Designing a minibinder against a ParB N-terminal domain-containing protein

The target was the ParB N-terminal domain-containing protein from Kiloniella litopenaei.

Target sequence: MKISKSSGKLFPIKKMLIKLLGIDRFGRKKVLKVHTLNIDEIYVPAGRRKELDPEKLKLTADKIMEETEQNPISVRQGKGRYVLLRGVHRLEARKALGETTIKGHILQAKQR

Starting binder: SRRRREFIRALREALEAIERASSREELQREARELRSAMERLGANPEETKAYKRVLKAFLIAYYAASQ

Predicted structure:
């Protein structure tokens, strides 16, 4: 009936729970650490800044509460500052709301 | 309950601040104050939904401000 609420439905959505839990889908056990980053230390490249879309900024508020720890931004270490790789709308929305920190993954700049 | 009354008051004050704000800086300050209150008070799922709606109003006002 309701695919909506509880657990224990069937058919496409659940039947295979597993499915469900994509137990098999998990191949990747890469768990990235989540850091609390100071927004003032994050540089936003011009290319990322051009990706800003006013309508997405309006929608991001709904996600701020839901994805804060589940969908961190991605940065890499730069010279004295982090460089934003992914998450420009979330970063800008938090700035607009007066926040000073944001959750993020620090990705490695291999090669060196 | 007292906590619930404080929660409602915090949301009301935030909405009033949005109507009165005259700058993006003022909007940011008020949003920070609301967040601080929410962290202190906690919110159940219904209250969290209301809080998110107020956050959206802050963002809309912030980007509508011509400064």
């Amino acid at each position: 009936m309701k695919i909506s609420k509880s657990s224990g439905k069937l058919f496409p959505i659940k039947k295979m729970l597993i499915k469900l839990l994509g137990i098999d889908r998990f191949g990747r056990k890469k768990v990235l650490k989540v850091h609390t980053l100071n927004i003032d230390e994050i540089y936003v490249p011009a290319g990322r800044r051009k990706e800003l879309d006013p309508e997405k900024l309006k929608l991001t508020a709904d996600k701020i509460m839901e994805e804060t720890e589940q969908n961190p931004i991605s940065v890499r270490q730069g010279k004295g500052r982090y460089v934003l790789l992914r998450g420009v709308h979330r970063l800008e929305a938090r700035k607009a709301l007066g926040e000073t920190t944001i959750k993020g993954h620090i990705l490695q700049a291999k090669q060196r | 309950s007292r906590r619930r009354r404080e929660f409602i008051r915090a949301l009301r004050e935030a909405l009033e601040a949005i109507e009165r704000a005259s700058s993006r800086e003022e909007l940011q300050r008020e949003a920070r104050e609301l967040r601080s209150a929410m962290e202190r008070l906690g919110a159940n799922p219904e209250e969290t939904k209301a809080y998110k709606r107020v956050l959206k109003a802050f963002l809309i006002a912030y980007y509508a401000a011509s400064q």

All structures and outcomes were computed rather than measured, with each mutation's effect inferred from a prediction of the interface.

1. The first candidate, L59->V + A65->L, ranked higher than the starting binder. In binder helix 3, L59 had touched the target's A61, A93 and L97. The shorter valine kept A61 and L97 and exchanged A93 for L57 and A96, perhaps fitting this hydrophobic patch more neatly. Binder position 65 made no consistent contact with either side chain. Neither mutation could be credited alone, and both entered the parent sequence.

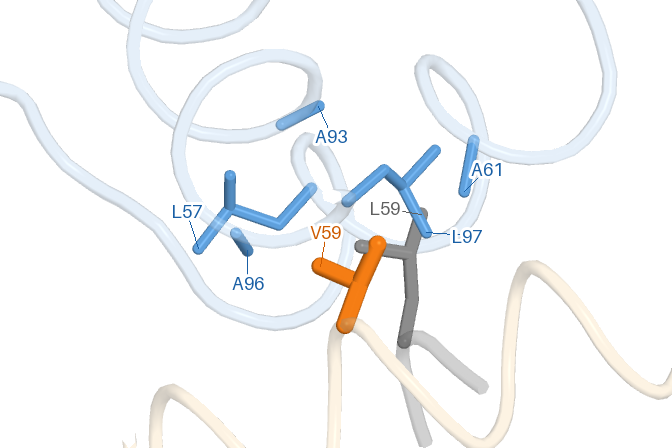
L59->V beside target L57, A61, A93, A96 and L97, with the old side chain gray, the new one orange and target residues blue. In every panel, a dashed line is a polar contact in that particular model; the text counts only contacts that most of the models share.

2. A31->K, in binder helix 2, ranked far lower than the parent sequence. The alanine had rested against target L97, whereas the lysine candidate could not be placed reliably on the target. A long, charged side chain probably found too little room there.

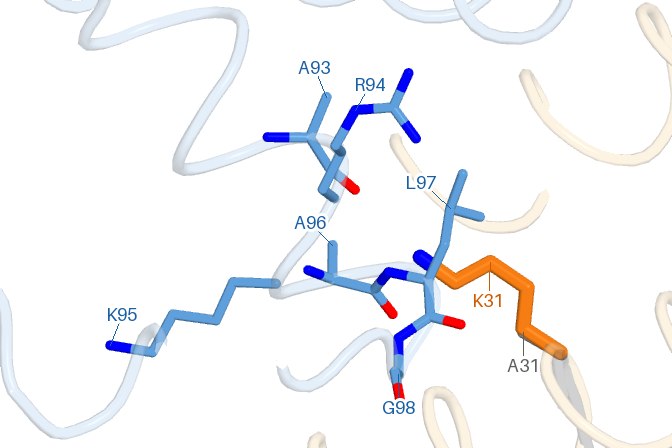
A31->K laid onto the earlier design's pose, near target residues A93 through G98.

3. With L55->M + V59->A, the ranking fell far lower. In helix 3, L55 had covered target M65 and L97, next to the patch occupied by V59. The prediction no longer settled on a dependable arrangement. Changing two neighboring hydrophobic side chains may have loosened the center of the interface, but their effects could not be separated.

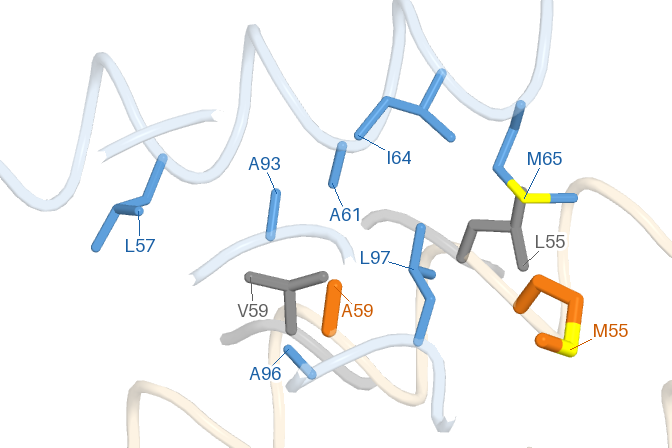
L55->M + V59->A with target L57, A61, I64, M65, A93, A96 and L97.

4. Y63->I ranked higher and became the parent sequence. Near the end of helix 3, the tyrosine had touched only target L57, while isoleucine reached P54, L57 and K58. The binder also shifted: its R24 formed a salt bridge with target E92 but approached the like-charged R49, its Q28 traded a backbone hydrogen bond with target K95 for packing against that residue, and its A31 eased away from L97. The compact side chain may have allowed better seating overall.

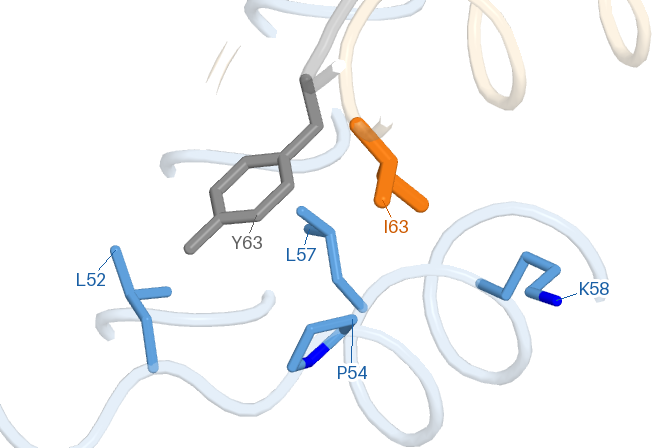
Y63->I with target L52, P54, L57 and K58.

5. L55->N ranked lower. Leucine, which now lay against target M65, gave way to an asparagine touching L97 instead, and binder K52 also lost its packing against M65. A polar amide was probably a poor partner for these two hydrophobic target residues.

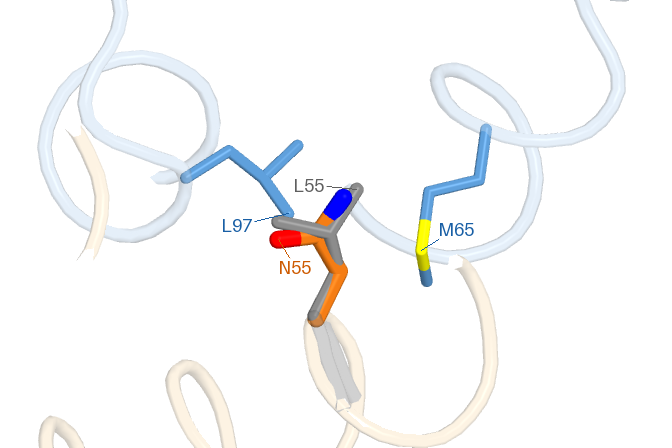
L55->N with target M65 and L97.

6. K56->Y, in helix 3, left the ranking about level and was not kept. Lysine had formed a salt bridge with target D62 and touched M65. Tyrosine lay against both without the charge pairing, while binder R32 gained a salt bridge with target D40. The bridge at position 56 thus seemed replaceable, perhaps offset by the new contacts.

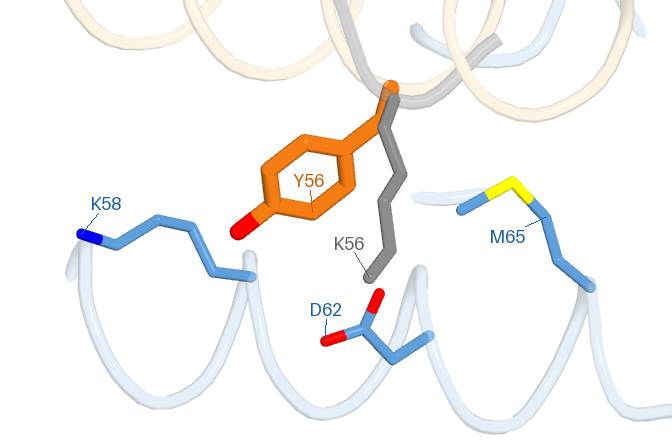
K56->Y with target K58, D62 and M65.

7. The A31->R candidate ranked far lower. Alanine only grazed target A96, L97 and G98, yet arginine left the binder without a reliable placement. As with lysine, the likely explanation was a gap too tight for a long, charged residue. Light contact did not necessarily mean spare room.

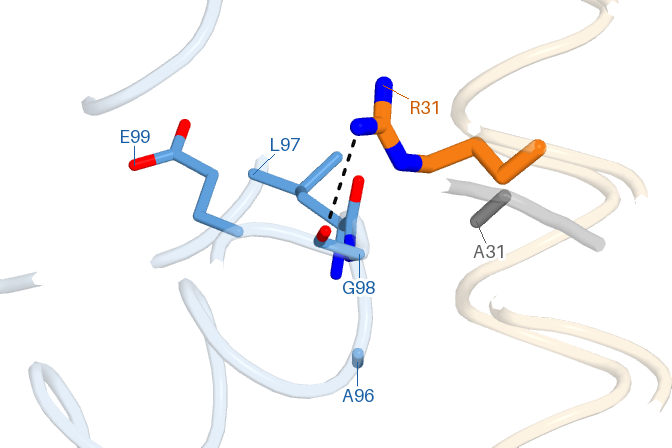
A31->R with target A96, L97, G98 and E99.

8. K52->L + I63->E produced a lower-ranking candidate. In helix 3, leucine still touched target M65 but could not make lysine's hydrogen bond to its backbone. Glutamate retained target P54 and L57 but lost K58, forming no salt bridge despite the opposite charge. Either the missing hydrogen bond or a carboxylate on a nonpolar surface could have been responsible.

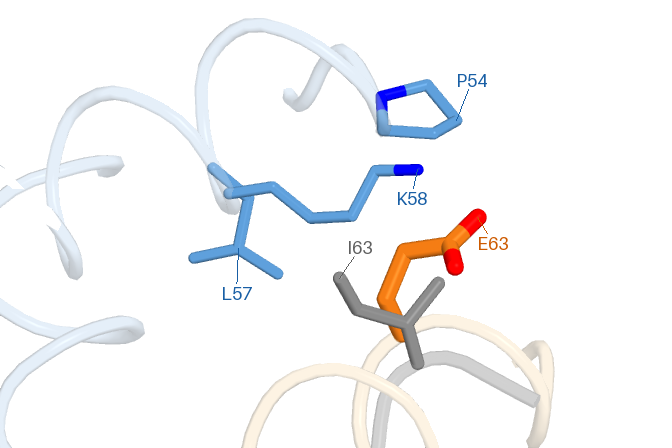
I63->E with target P54, L57 and K58.

9. R35->F, in helix 2, ranked far lower. Both side chains lay against target E99, so the contacts alone did not explain so large a drop. One plausible cause was the replacement of a flexible, positive group with a rigid, nonpolar ring beside an acidic loop residue.

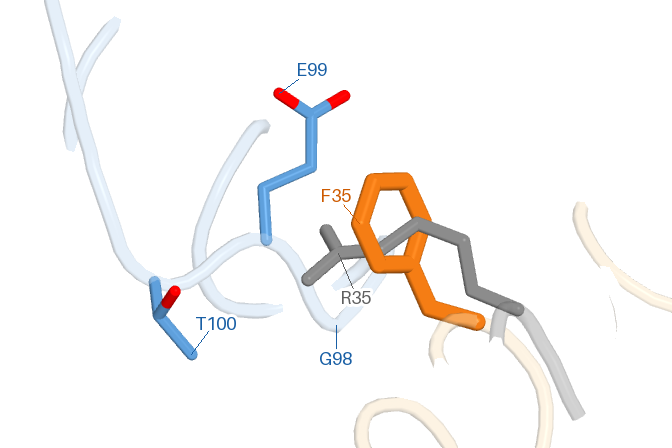
R35->F with target G98, E99 and T100.

10. For Y62->F, the ranking was essentially unchanged, and the parent sequence stayed. This helix 3 tyrosine had hydrogen-bonded to target E92 and pressed against E92 and A96. Phenylalanine lost the bond but touched K95 and A96, suggesting that the hydroxyl was dispensable.

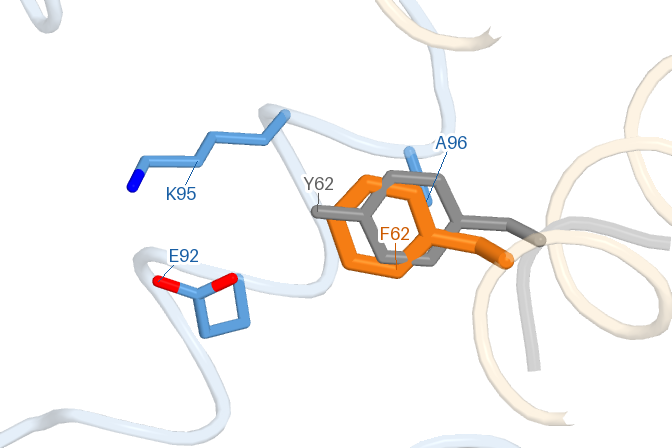
Y62->F with target E92, K95 and A96.

11. Y62->A ranked far lower. With the side chain that had covered target E92 and A96 cut back to a methyl group, no trustworthy complex emerged. Read alongside the phenylalanine candidate, this implied that the ring's bulk mattered much more than its hydrogen bond.

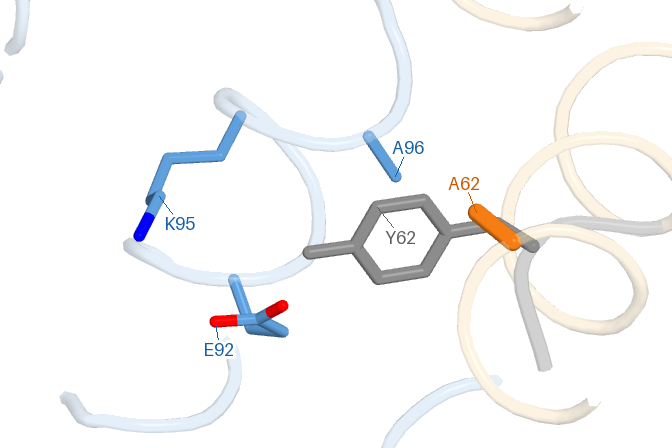
Y62->A with target E92, K95 and A96.

12. The pair S22->R + L55->N ranked far lower. Asparagine touched target M65 and L97, where leucine had touched M65, and binder K52 lost its hydrogen bond to the M65 backbone. Position 22, in a binder loop, had no lasting target contact before or after. The drop exceeded that of L55->N alone, hinting at an added cost from the arginine that its contacts did not explain.

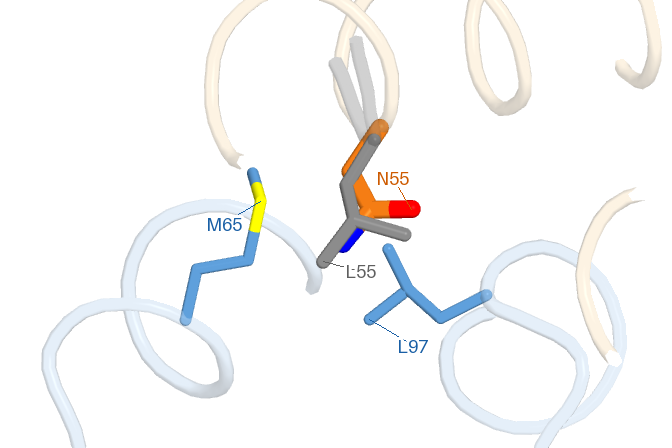
L55->N with target M65 and L97.

13. V59->E ranked lower. Valine had sat against target A61 and L97, whereas glutamate kept only A61 and came close to the negatively charged D62. Lost hydrophobic contact and charge repulsion probably both contributed.

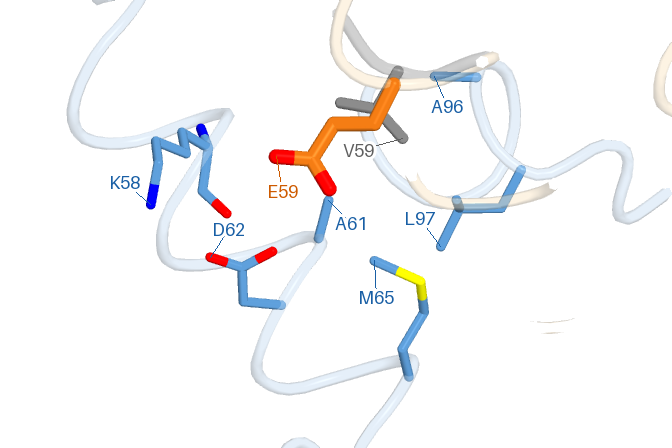
V59->E with target K58, A61, D62, M65, A96 and L97.

14. Tried by itself, V59->A came out lower than the parent sequence. Alanine touched target A96 and L97 but no longer reached A61. It was apparently too small to span the space between the two target helices carrying these residues.

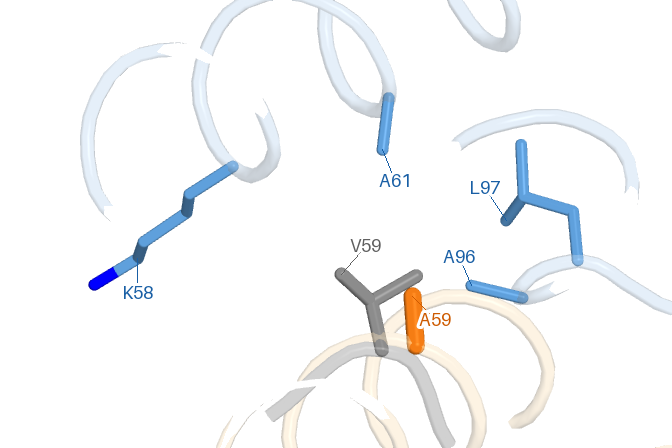
V59->A with target K58, A61, A96 and L97.

15. V59->L, restoring the original residue, also ranked lower. Leucine touched target K58 and A61 but lost L97, and binder K56 lost its salt bridge with target D62. Since both a smaller and a larger hydrophobic residue did worse, valine's size and shape seemed to matter. This also supported a role for valine in the first candidate's gain.

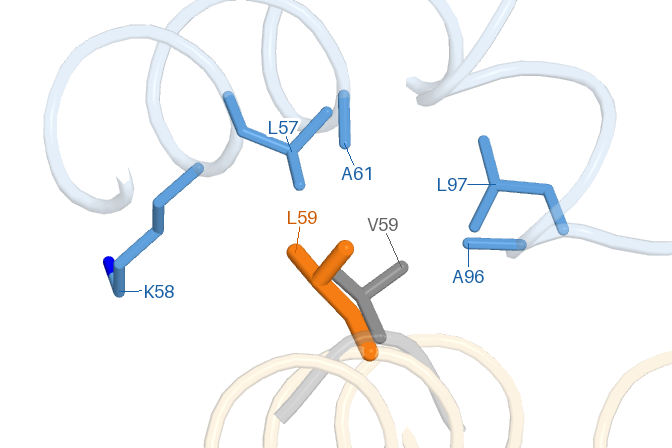
V59->L with target L57, K58, A61, A96 and L97.

16. K52->M + L55->I ranked lower. Methionine stayed against target M65 without the backbone hydrogen bond, isoleucine touched L97 in place of M65, and the bridge from binder K56 to target D62 disappeared. Both candidates that replaced K52 had lost its hydrogen bond and ranked lower, but each carried a second mutation, leaving the cause uncertain.

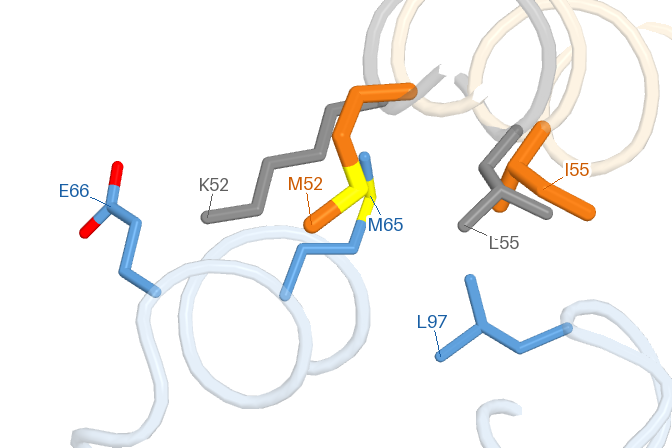
K52->M + L55->I with target M65, E66 and L97.

17. A lower ranking followed R35->Y. Tyrosine kept arginine's contact with target E99 and added G98, but binder R24 and K56 lost their salt bridges with target E92 and D62. The drop was smaller than with phenylalanine, possibly because a hydroxyl suited the polar loop better, although neither ring supplied a positive charge.

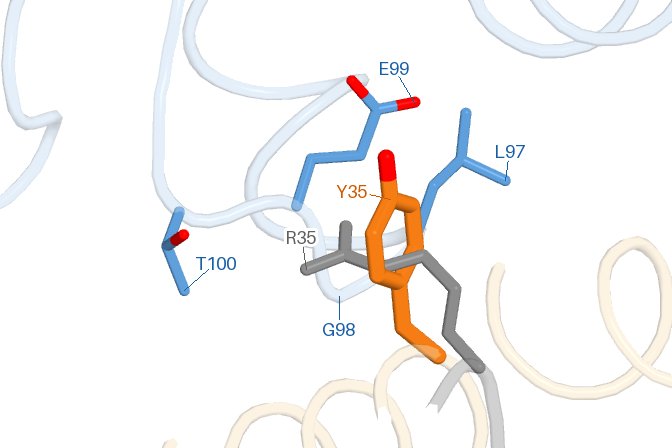
R35->Y with target L97, G98, E99 and T100.

18. V59->S ranked far lower. Like alanine, serine touched target A96 and L97 and missed A61, and binder K52 lost its hydrogen bond to the target M65 backbone. Placing a hydroxyl in a hydrophobic patch probably compounded the cost of a small side chain.

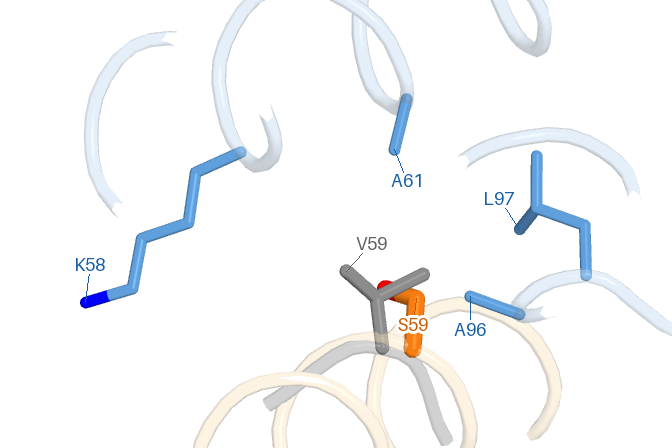
V59->S with target K58, A61, A96 and L97.

19. Q28->I, in helix 2, ranked far higher and was kept. Both residues lay against target K95, but isoleucine may have suited the hydrocarbon portion of that lysine better. Binder Y62 gained target L57 while losing its packing against E92, L55 moved from M65 to L97, and R24 lost its bridge with E92. Binder R32 paired with target D40, as it had in several lower-ranking candidates, so that bridge alone was unlikely to explain the gain.

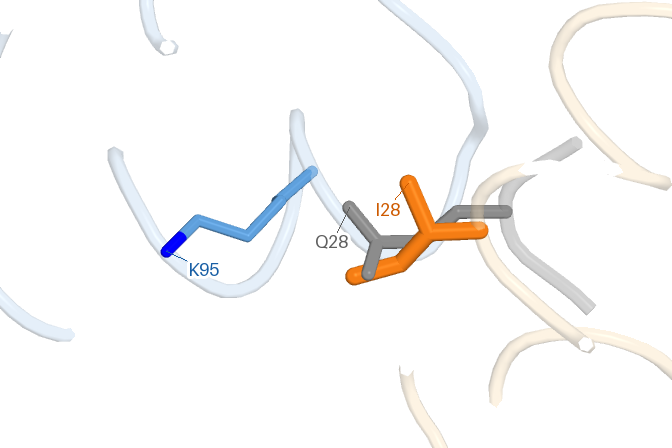
Q28->I with target K95.

This candidate was the best overall. It carried Q28->I + L59->V + Y63->I + A65->L, ranked far higher than the starting binder and had a confidently predicted interface.

Final binder: SRRRREFIRALREALEAIERASSREELIREARELRSAMERLGANPEETKAYKRVLKAFVIAYIALSQ

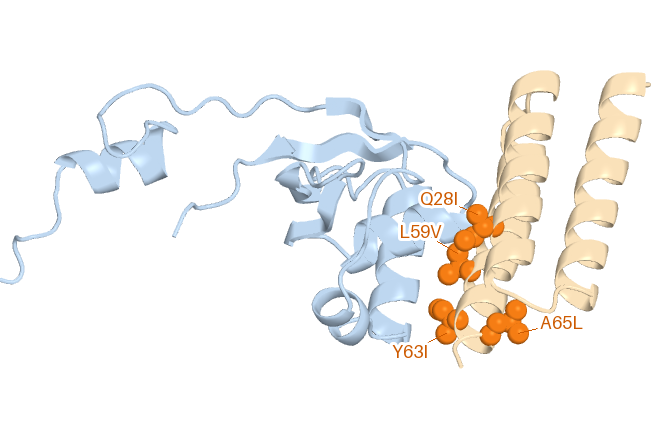
The final complex, with the target pale blue, the binder pale orange and side chains that differ from the start as orange spheres.

For this target, the predictions favored a hydrophobic center supplied by binder helix 3: valine at 59 between target A61 and L97, leucine at 55 near M65 and L97, an aromatic ring at 62 over A96, and isoleucine at 63 against P54, L57 and K58. In helix 2, they favored isoleucine at 28 against target K95 and alanine at 31.

Positive residues bordered this center. Binder R35 was preferred beside target E99, where it finally formed a salt bridge and also hydrogen-bonded to the L97 backbone. Binder K52 hydrogen-bonded to the target M65 backbone, though its value was never isolated, and R32 paired with target D40. Binder K56, opposite target D62, could be exchanged for tyrosine with little effect.

The predictions disfavored long, charged side chains at binder position 31, aromatic rings at 35, asparagine at 55, alanine at 62, and smaller, larger or polar replacements for valine at 59.